# Fitting a minibinder to a GreA/GreB elongation factor

The surface this binder covers is mostly helical, with leucine, tyrosine and methionine side chains set among charged ones. It belongs to a GreA/GreB family elongation factor from Marinobacterium.

Target: MDKQPLITQIIDQLQQQLDEALQAAEEAHLNATNSESIAETQYDTIGLENAYLAHGQSMRSEGLIRAISRYQNLPLRAFEEDDEIAVGALVTLESEQGEQCRFLIGPEAGGLVLMLAQQPVTLITPETPAGQQLMQRQRDDEVELRRAGQLNRFIITDIA

Starting binder, a 93-residue helical protein: SKEEIFKIRLKIAKAAYELYVLSEEIKEKLSKGEIEAEEVFEFDFEIINELLNIVYNRKIFKSMSLESLKELYEEIEKYLEKAKKIYEKLINQ

Here is the predicted structure of the unmutated complex.
Amino acid sequence: MDKQPLITQIIDQLQQQLDEALQAAEEAHLNATNSESIAETQYDTIGLENAYLAHGQSMRSEGLIRAISRYQNLPLRAFEEDDEIAVGALVTLESEQGEQCRFLIGPEAGGLVLMLAQQPVTLITPETPAGQQLMQRQRDDEVELRRAGQLNRFIITDIA
Amino acid sequence: SKEEIFKIRLKIAKAAYELYVLSEEIKEKLSKGEIEAEEVFEFDFEIINELLNIVYNRKIFKSMSLESLKELYEEIEKYLEKAKKIYEKLINQ
């Protein structure tokens, strides 16, 4: 299975988020220095709001740059029948009701939704609750994952 | 009112920044094995990222009604309180 389309989608989504973050940080910086909301001797809620937003966006921009680099350099390998789940694995789970879930285990940026062959793949990381349940597991292992506030049981049916 | 909107947006901006800082510290400690998965079981980083995306998207955040801002603030404060509890457990070890 070719996993490169998933990596391309991750990088594209992260790049779009980075572009938005850089634009928002520039706008927040300009607004914080703008005298439209005068920050004289009085409390200025708009100026303080923009300062907090600028700080948050700066942190996100740095994180996004790092994440993009990690995905650009992520080695993609095929997983064999007896391999344990590790970073780079595309994991297919099946619930007791026969529903499938597909996760890609990545080093960063958990929560992105990707598409492969018109089916959704959710990006997760090892440190999230789902990631911790899946890391080092093998095909046919049973895991419990919290979905919508409820624990559900799944079987790992494929690791690619 | 406009005054209420400005006040709650500032509260949200501050809380979102605090949540982001703490959530990143928690992620780092998880990756180093310094905390266990059960300690963060209900701490959903994916939901936190969605909340932060709303706050840091200026078009969305500045267009929100007072009612939507109150709901956003409640969600952010919920996760901020969870993050603080996780962090307090770490300090006591």

All structures and effects here come from computational prediction and may not reflect real binding. Every replacement is made in the binder, and each variant is built on and compared with the best design so far, the incumbent.

## Y17E

Problem: Does Y17E damage the interface?

Solution: No, binding likely holds. In the binder's first helix, Tyr17 lies against target Tyr52, His55, Gly56 and Met59. Glutamate loses Gly56 but hydrogen-bonds to His55, perhaps an even trade. The incumbent stays.

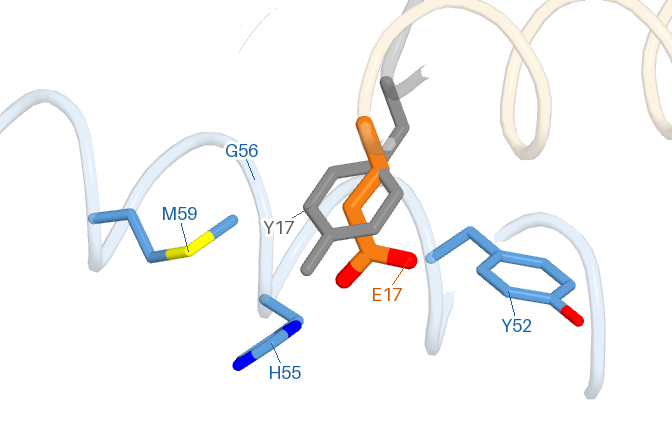
Y17E beside target Tyr52, His55, Gly56 and Met59, with the old side chain gray, the new one orange and the target blue. Throughout, dashed lines are the polar contacts of just the one model drawn; the text goes by what most predictions agree on, which may be fewer bonds.

## Y56H

Problem: Is Y56H an improvement over the incumbent?

Solution: No, it is predicted to be a large step backward. Binder Tyr56, in the second helix, rests on target Leu53, Gly56, Gln57 and Arg60, and its backbone hydrogen-bonds to Gln57. With histidine, the binder cannot be placed reliably. The smaller, more polar ring probably covers this patch poorly.

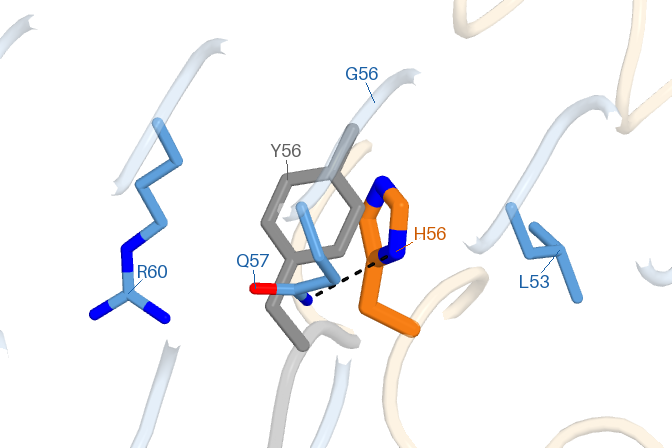
Y56H with target Leu53, Gly56, Gln57 and Arg60.

## Y56D

Problem: Does Y56D improve binding?

Solution: No, predicted binding is far worse, and the docking becomes uncertain. Short, charged aspartate might seem a partner for target Arg60, but it presumably cannot replace the ring's broad packing.

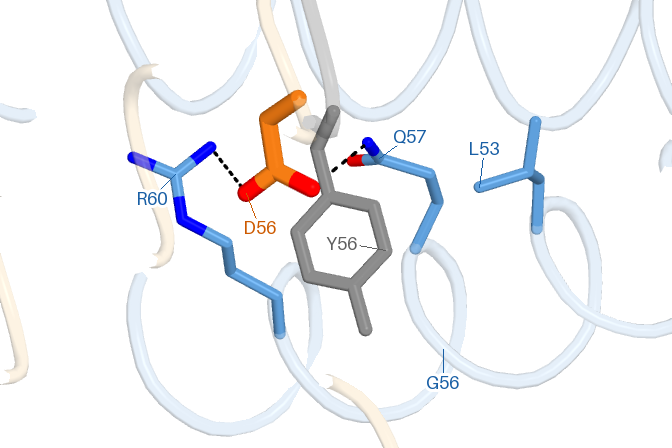
Y56D among target Leu53, Gly56, Gln57 and Arg60.

## A37E

Problem: Is A37E going to bind the target worse?

Solution: Yes, worse in the prediction. Ala37, in a binder loop, sits against target Gln132, which glutamate only grazes. A charged group may prefer water to this contact.

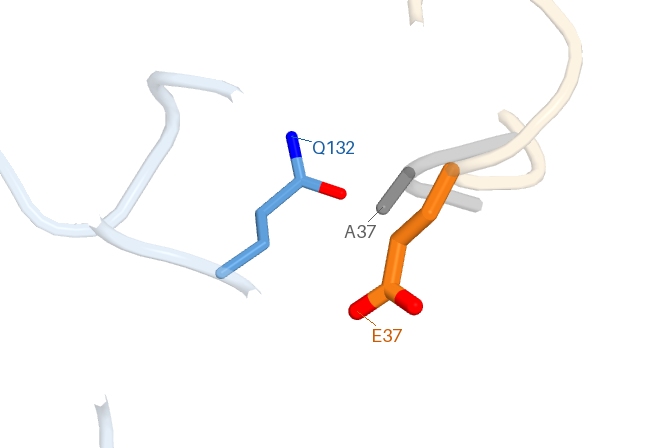
A37E near target Gln132.

## R9Q

Problem: With R9Q as the only difference, does binding remain the same?

Solution: No, it is expected to decrease. Arg9, in the binder's first helix, forms a salt bridge with target Glu49. Neutral glutamine cannot supply that charge pairing, which may be why no dependable arrangement emerges.

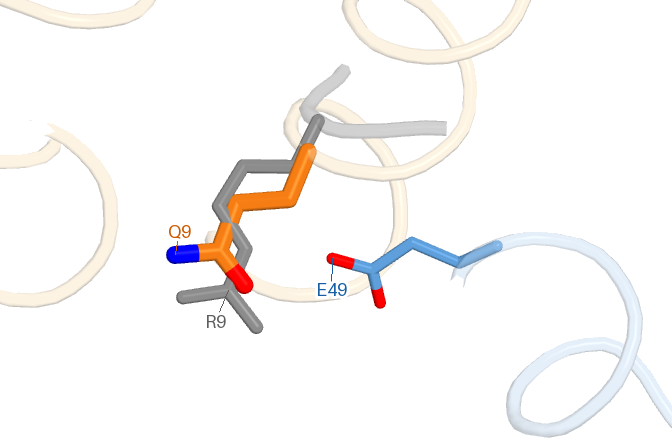
R9Q opposite target Glu49.

## N49E

Problem: Would N49E compromise the binder's hold?

Solution: Unlikely; the modelled hold stays about the same. Asn49, in the binder's second helix, only brushes target Gly110, so little seems lost when glutamate makes no lasting contact. Asparagine stays.

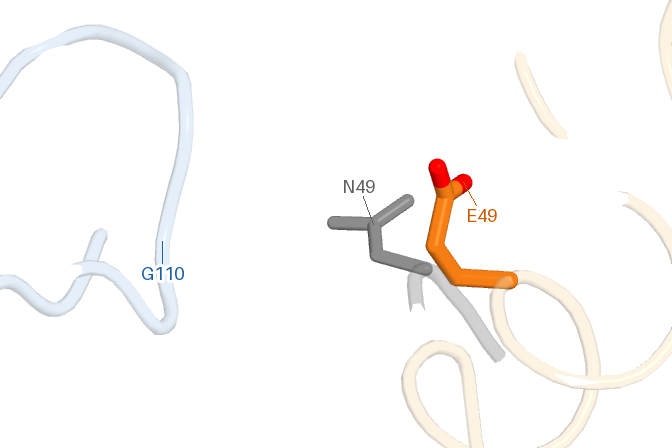
N49E near target Gly110.

## F41Y/L52Q

Problem: Does F41Y/L52Q harm the interface?

Solution: No, predicted binding holds. Binder loop residue Phe41 skims target Pro129, and tyrosine also skims Gln133, Arg146 and Leu151. In the binder's second helix, L52Q gives up a faint contact with target Arg60. Both positions appear peripheral, and neither replacement is kept.

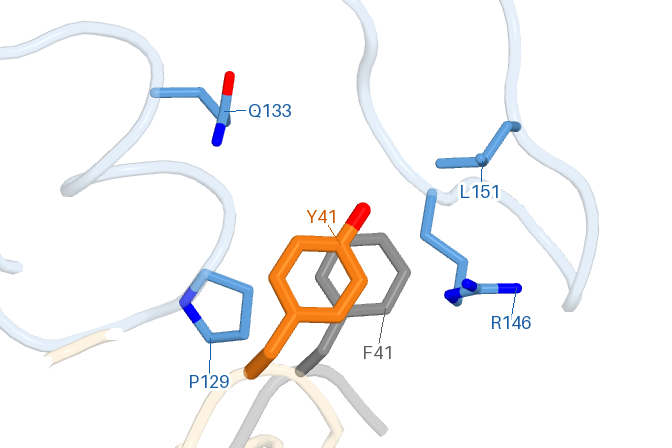
F41Y with target Pro129, Gln133, Arg146 and Leu151.

## Y56P

Problem: Does Y56P beat the incumbent?

Solution: No, it is a major predicted setback, with no trustworthy placement. Proline removes the ring that covers target Leu53 through Arg60 and may also distort the binder's helix.

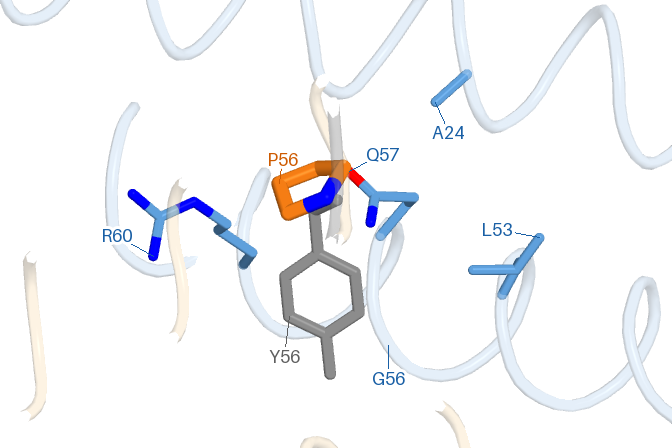
Y56P with target Ala24, Leu53, Gly56, Gln57 and Arg60.

## Y20W/L30I/A37V/V55A

Problem: Does Y20W/L30I/A37V/V55A strengthen binding?

Solution: No, computed binding is much worse. In the incumbent, Tyr20 of the first helix lies on target Met59 and Arg60 and hydrogen-bonds to the Met59 backbone. Binder Leu30 meets target Glu127, Ala37 meets Gln132, and Val55 grazes Leu53. The variant has no convincing docking. Losing the tyrosine hydroxyl could matter, but no single replacement can be blamed.

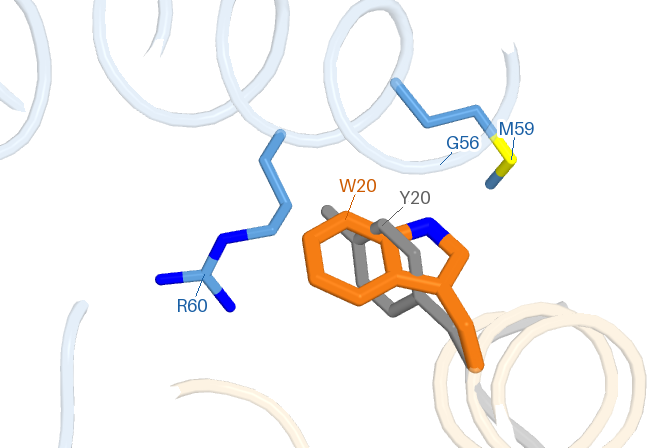
Y20W laid onto the earlier design's pose, with target Gly56, Met59 and Arg60.

## Y56T

Problem: Does Y56T bind the target worse?

Solution: Yes, far worse by prediction, and the binder's position is again unresolved. Small, branched threonine keeps a hydroxyl but probably lacks the area to cover target Leu53, Gly56, Gln57 and Arg60.

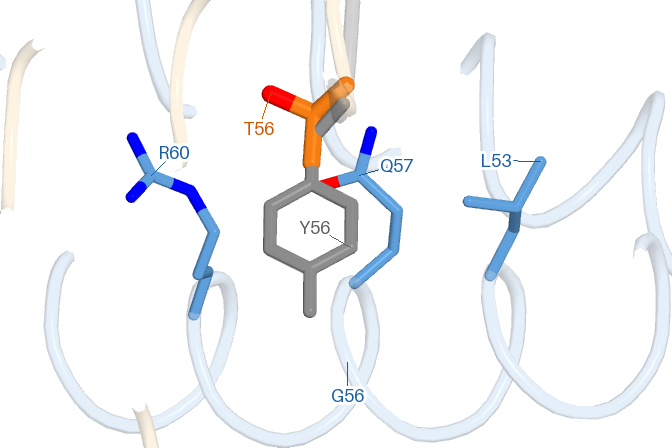
Y56T laid onto the earlier design's pose, with target Leu53, Gly56, Gln57 and Arg60.

## E46D/I91K

Problem: Does E46D/I91K leave binding unchanged?

Solution: No, predicted binding increases, and this variant becomes the incumbent. Glu46, in the binder's second helix, brushes target Gly110, Gly111 and Ile124, while the shorter aspartate brushes Thr128. Position 91, in the fourth helix, stays clear of the target. Binder Tyr20 now hydrogen-bonds to the backbone of target Arg60. These small shifts neither explain the gain clearly nor show which replacement earns it.

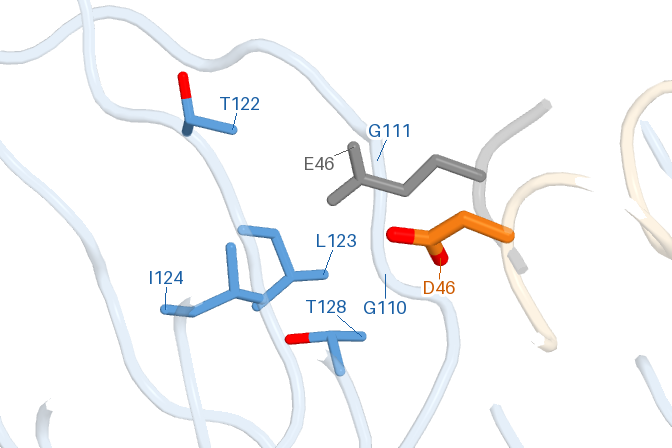
E46D with target Gly110, Gly111, Thr122, Leu123, Ile124 and Thr128.

## Y20K

Problem: Would Y20K loosen the binder's hold?

Solution: Yes, the modelled hold weakens sharply. Lysine still touches target Met59 but loses both the packing and the hydrogen bond with Arg60, whose positive charge may repel it. Binder Tyr17 also leaves target Gly56. A new salt bridge from binder Glu24 to target Arg66 apparently cannot compensate.

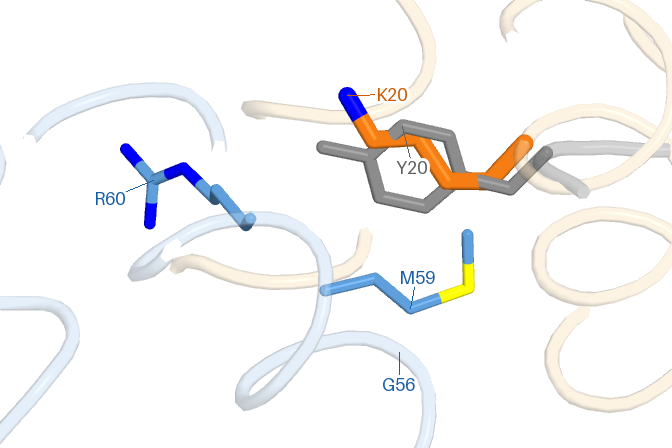
Y20K beside target Gly56, Met59 and Arg60.

## R9K/K14I/D44Y/R58Y

Problem: Does R9K/K14I/D44Y/R58Y damage the interface?

Solution: Yes, binding likely suffers badly. Binder Lys9 hardly reaches target Glu49, losing arginine's salt bridge. Tyr58, in the binder's third helix, trades the salt bridge with target Glu27 for packing on Ala24 and Glu27 and a hydrogen bond to Asn31. Binder Ile14 keeps lysine's contact with target Tyr52, though binder Leu10 loses its own, and Tyr44 gives up a faint touch on target Pro129. The lost salt bridges are plausible causes, but neither is isolated here.

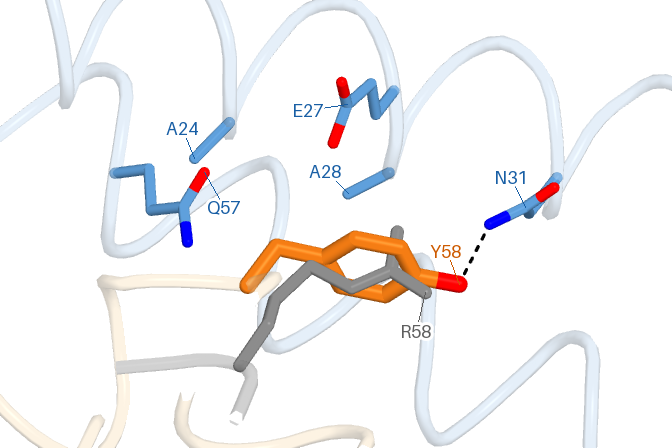
R58Y with target Ala24, Glu27, Ala28, Asn31 and Gln57.

## Y56D

Problem: Is Y56D an improvement on the incumbent that carries E46D/I91K?

Solution: No, it is again a steep predicted decline, with no reliable docking. The added replacements do not appear to make up for losing the ring over target Leu53 and Gly56.

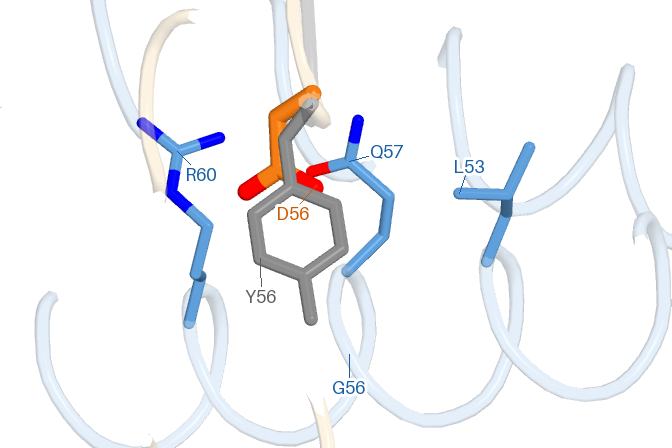
Y56D laid onto the earlier design's pose, with target Leu53, Gly56, Gln57 and Arg60.

## F41K

Problem: Does F41K improve binding?

Solution: Yes, the prediction improves, and F41K joins the incumbent. Neither side chain makes lasting contact with the target from this loop, although distant binder Phe6 regains contact with target Ile46. Lysine may suit an exposed position on this acidic loop, but the contacts offer no direct explanation.

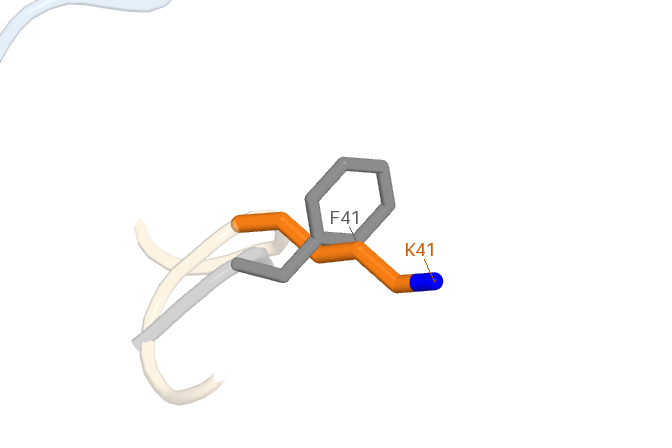
F41K, with no target residue close enough to draw.

## A37L

Problem: Is A37L going to bind worse?

Solution: No, it is predicted to bind better and is carried forward. Like alanine, leucine rests on target Gln132, while binder Leu30 loses contact with target Glu127. Since glutamate does worse here, the benefit plausibly comes from extra nonpolar surface.

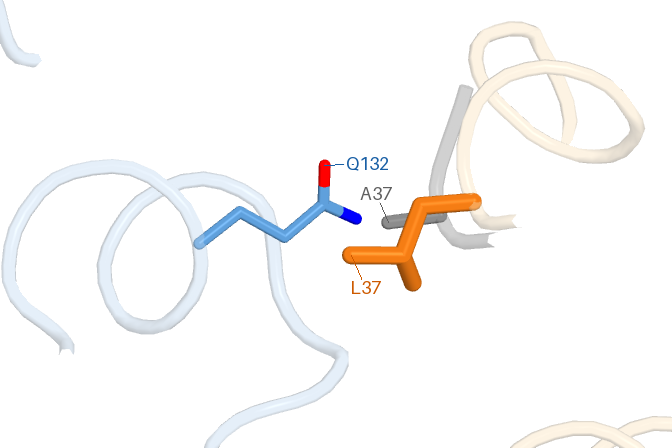
A37L against target Gln132.

## F6E/S31E/E42D/E50V

Problem: With F6E/S31E/E42D/E50V, does binding remain the same?

Solution: No, it is expected to increase, and the whole set is kept. In the binder's first helix, Glu6 only grazes target Thr45 and Ile46, giving up phenylalanine's packing on Ile46. Binder positions 31 and 42 remain off the interface. Val50, in the second helix, settles on target Gly111, where glutamate made no lasting contact.

Binder Asp46 now meets target Gly110 and hydrogen-bonds to the Thr125 backbone, and binder Leu30 returns to target Glu127. A closer fit to these loops may explain the gain, though the credit cannot be divided.

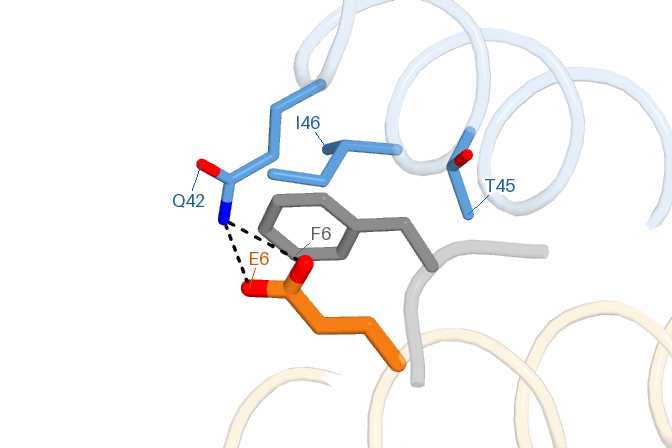
F6E near target Gln42, Thr45 and Ile46.

## What the target wants

The best design overall carries F6E/S31E/A37L/F41K/E42D/E46D/E50V/I91K. Its predicted binding is far better than the starting binder's, and its interface is modelled with confidence.

Final binder: SKEEIEKIRLKIAKAAYELYVLSEEIKEKLEKGEIELEEVKDFDFDIINVLLNIVYNRKIFKSMSLESLKELYEEIEKYLEKAKKIYEKLKNQ

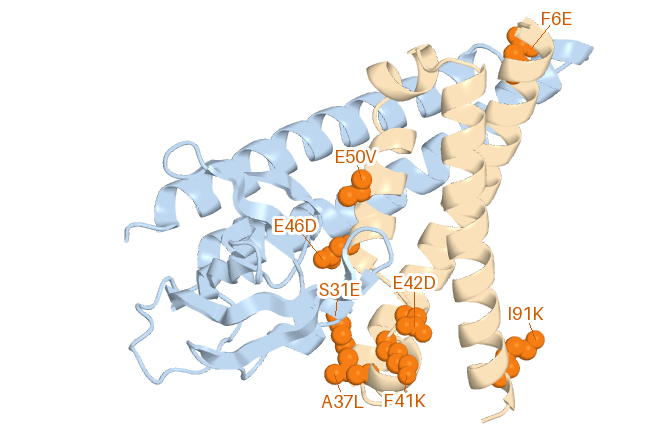
The final complex, with the target pale blue, the binder pale orange and side chains that differ from the start as orange spheres.

The predictions favor tyrosine at binder positions 56 and 20. Tyr56 covers target Leu53, Gly56, Gln57 and Arg60, while Tyr20 packs on Met59 and Arg60 and hydrogen-bonds to the target backbone. They also favor Arg9 opposite target Glu49 and, less certainly, Arg58 opposite Glu27. Binder Leu10, Ala13 and Phe61 supply nonpolar packing around target Tyr52 and Leu53, although they are never varied. Position 17 accepts either tyrosine or glutamate.

Toward the target's loops, the predictions favor leucine at binder position 37, against Gln132, and lysine at 41, off the interface. Asp46 by target Thr125 and Val50 on Gly111 fit well, but each arrives alongside other replacements.

The predictions argue against histidine, aspartate, proline or threonine at binder position 56, lysine at 20, glutamine at 9 and glutamate at 37.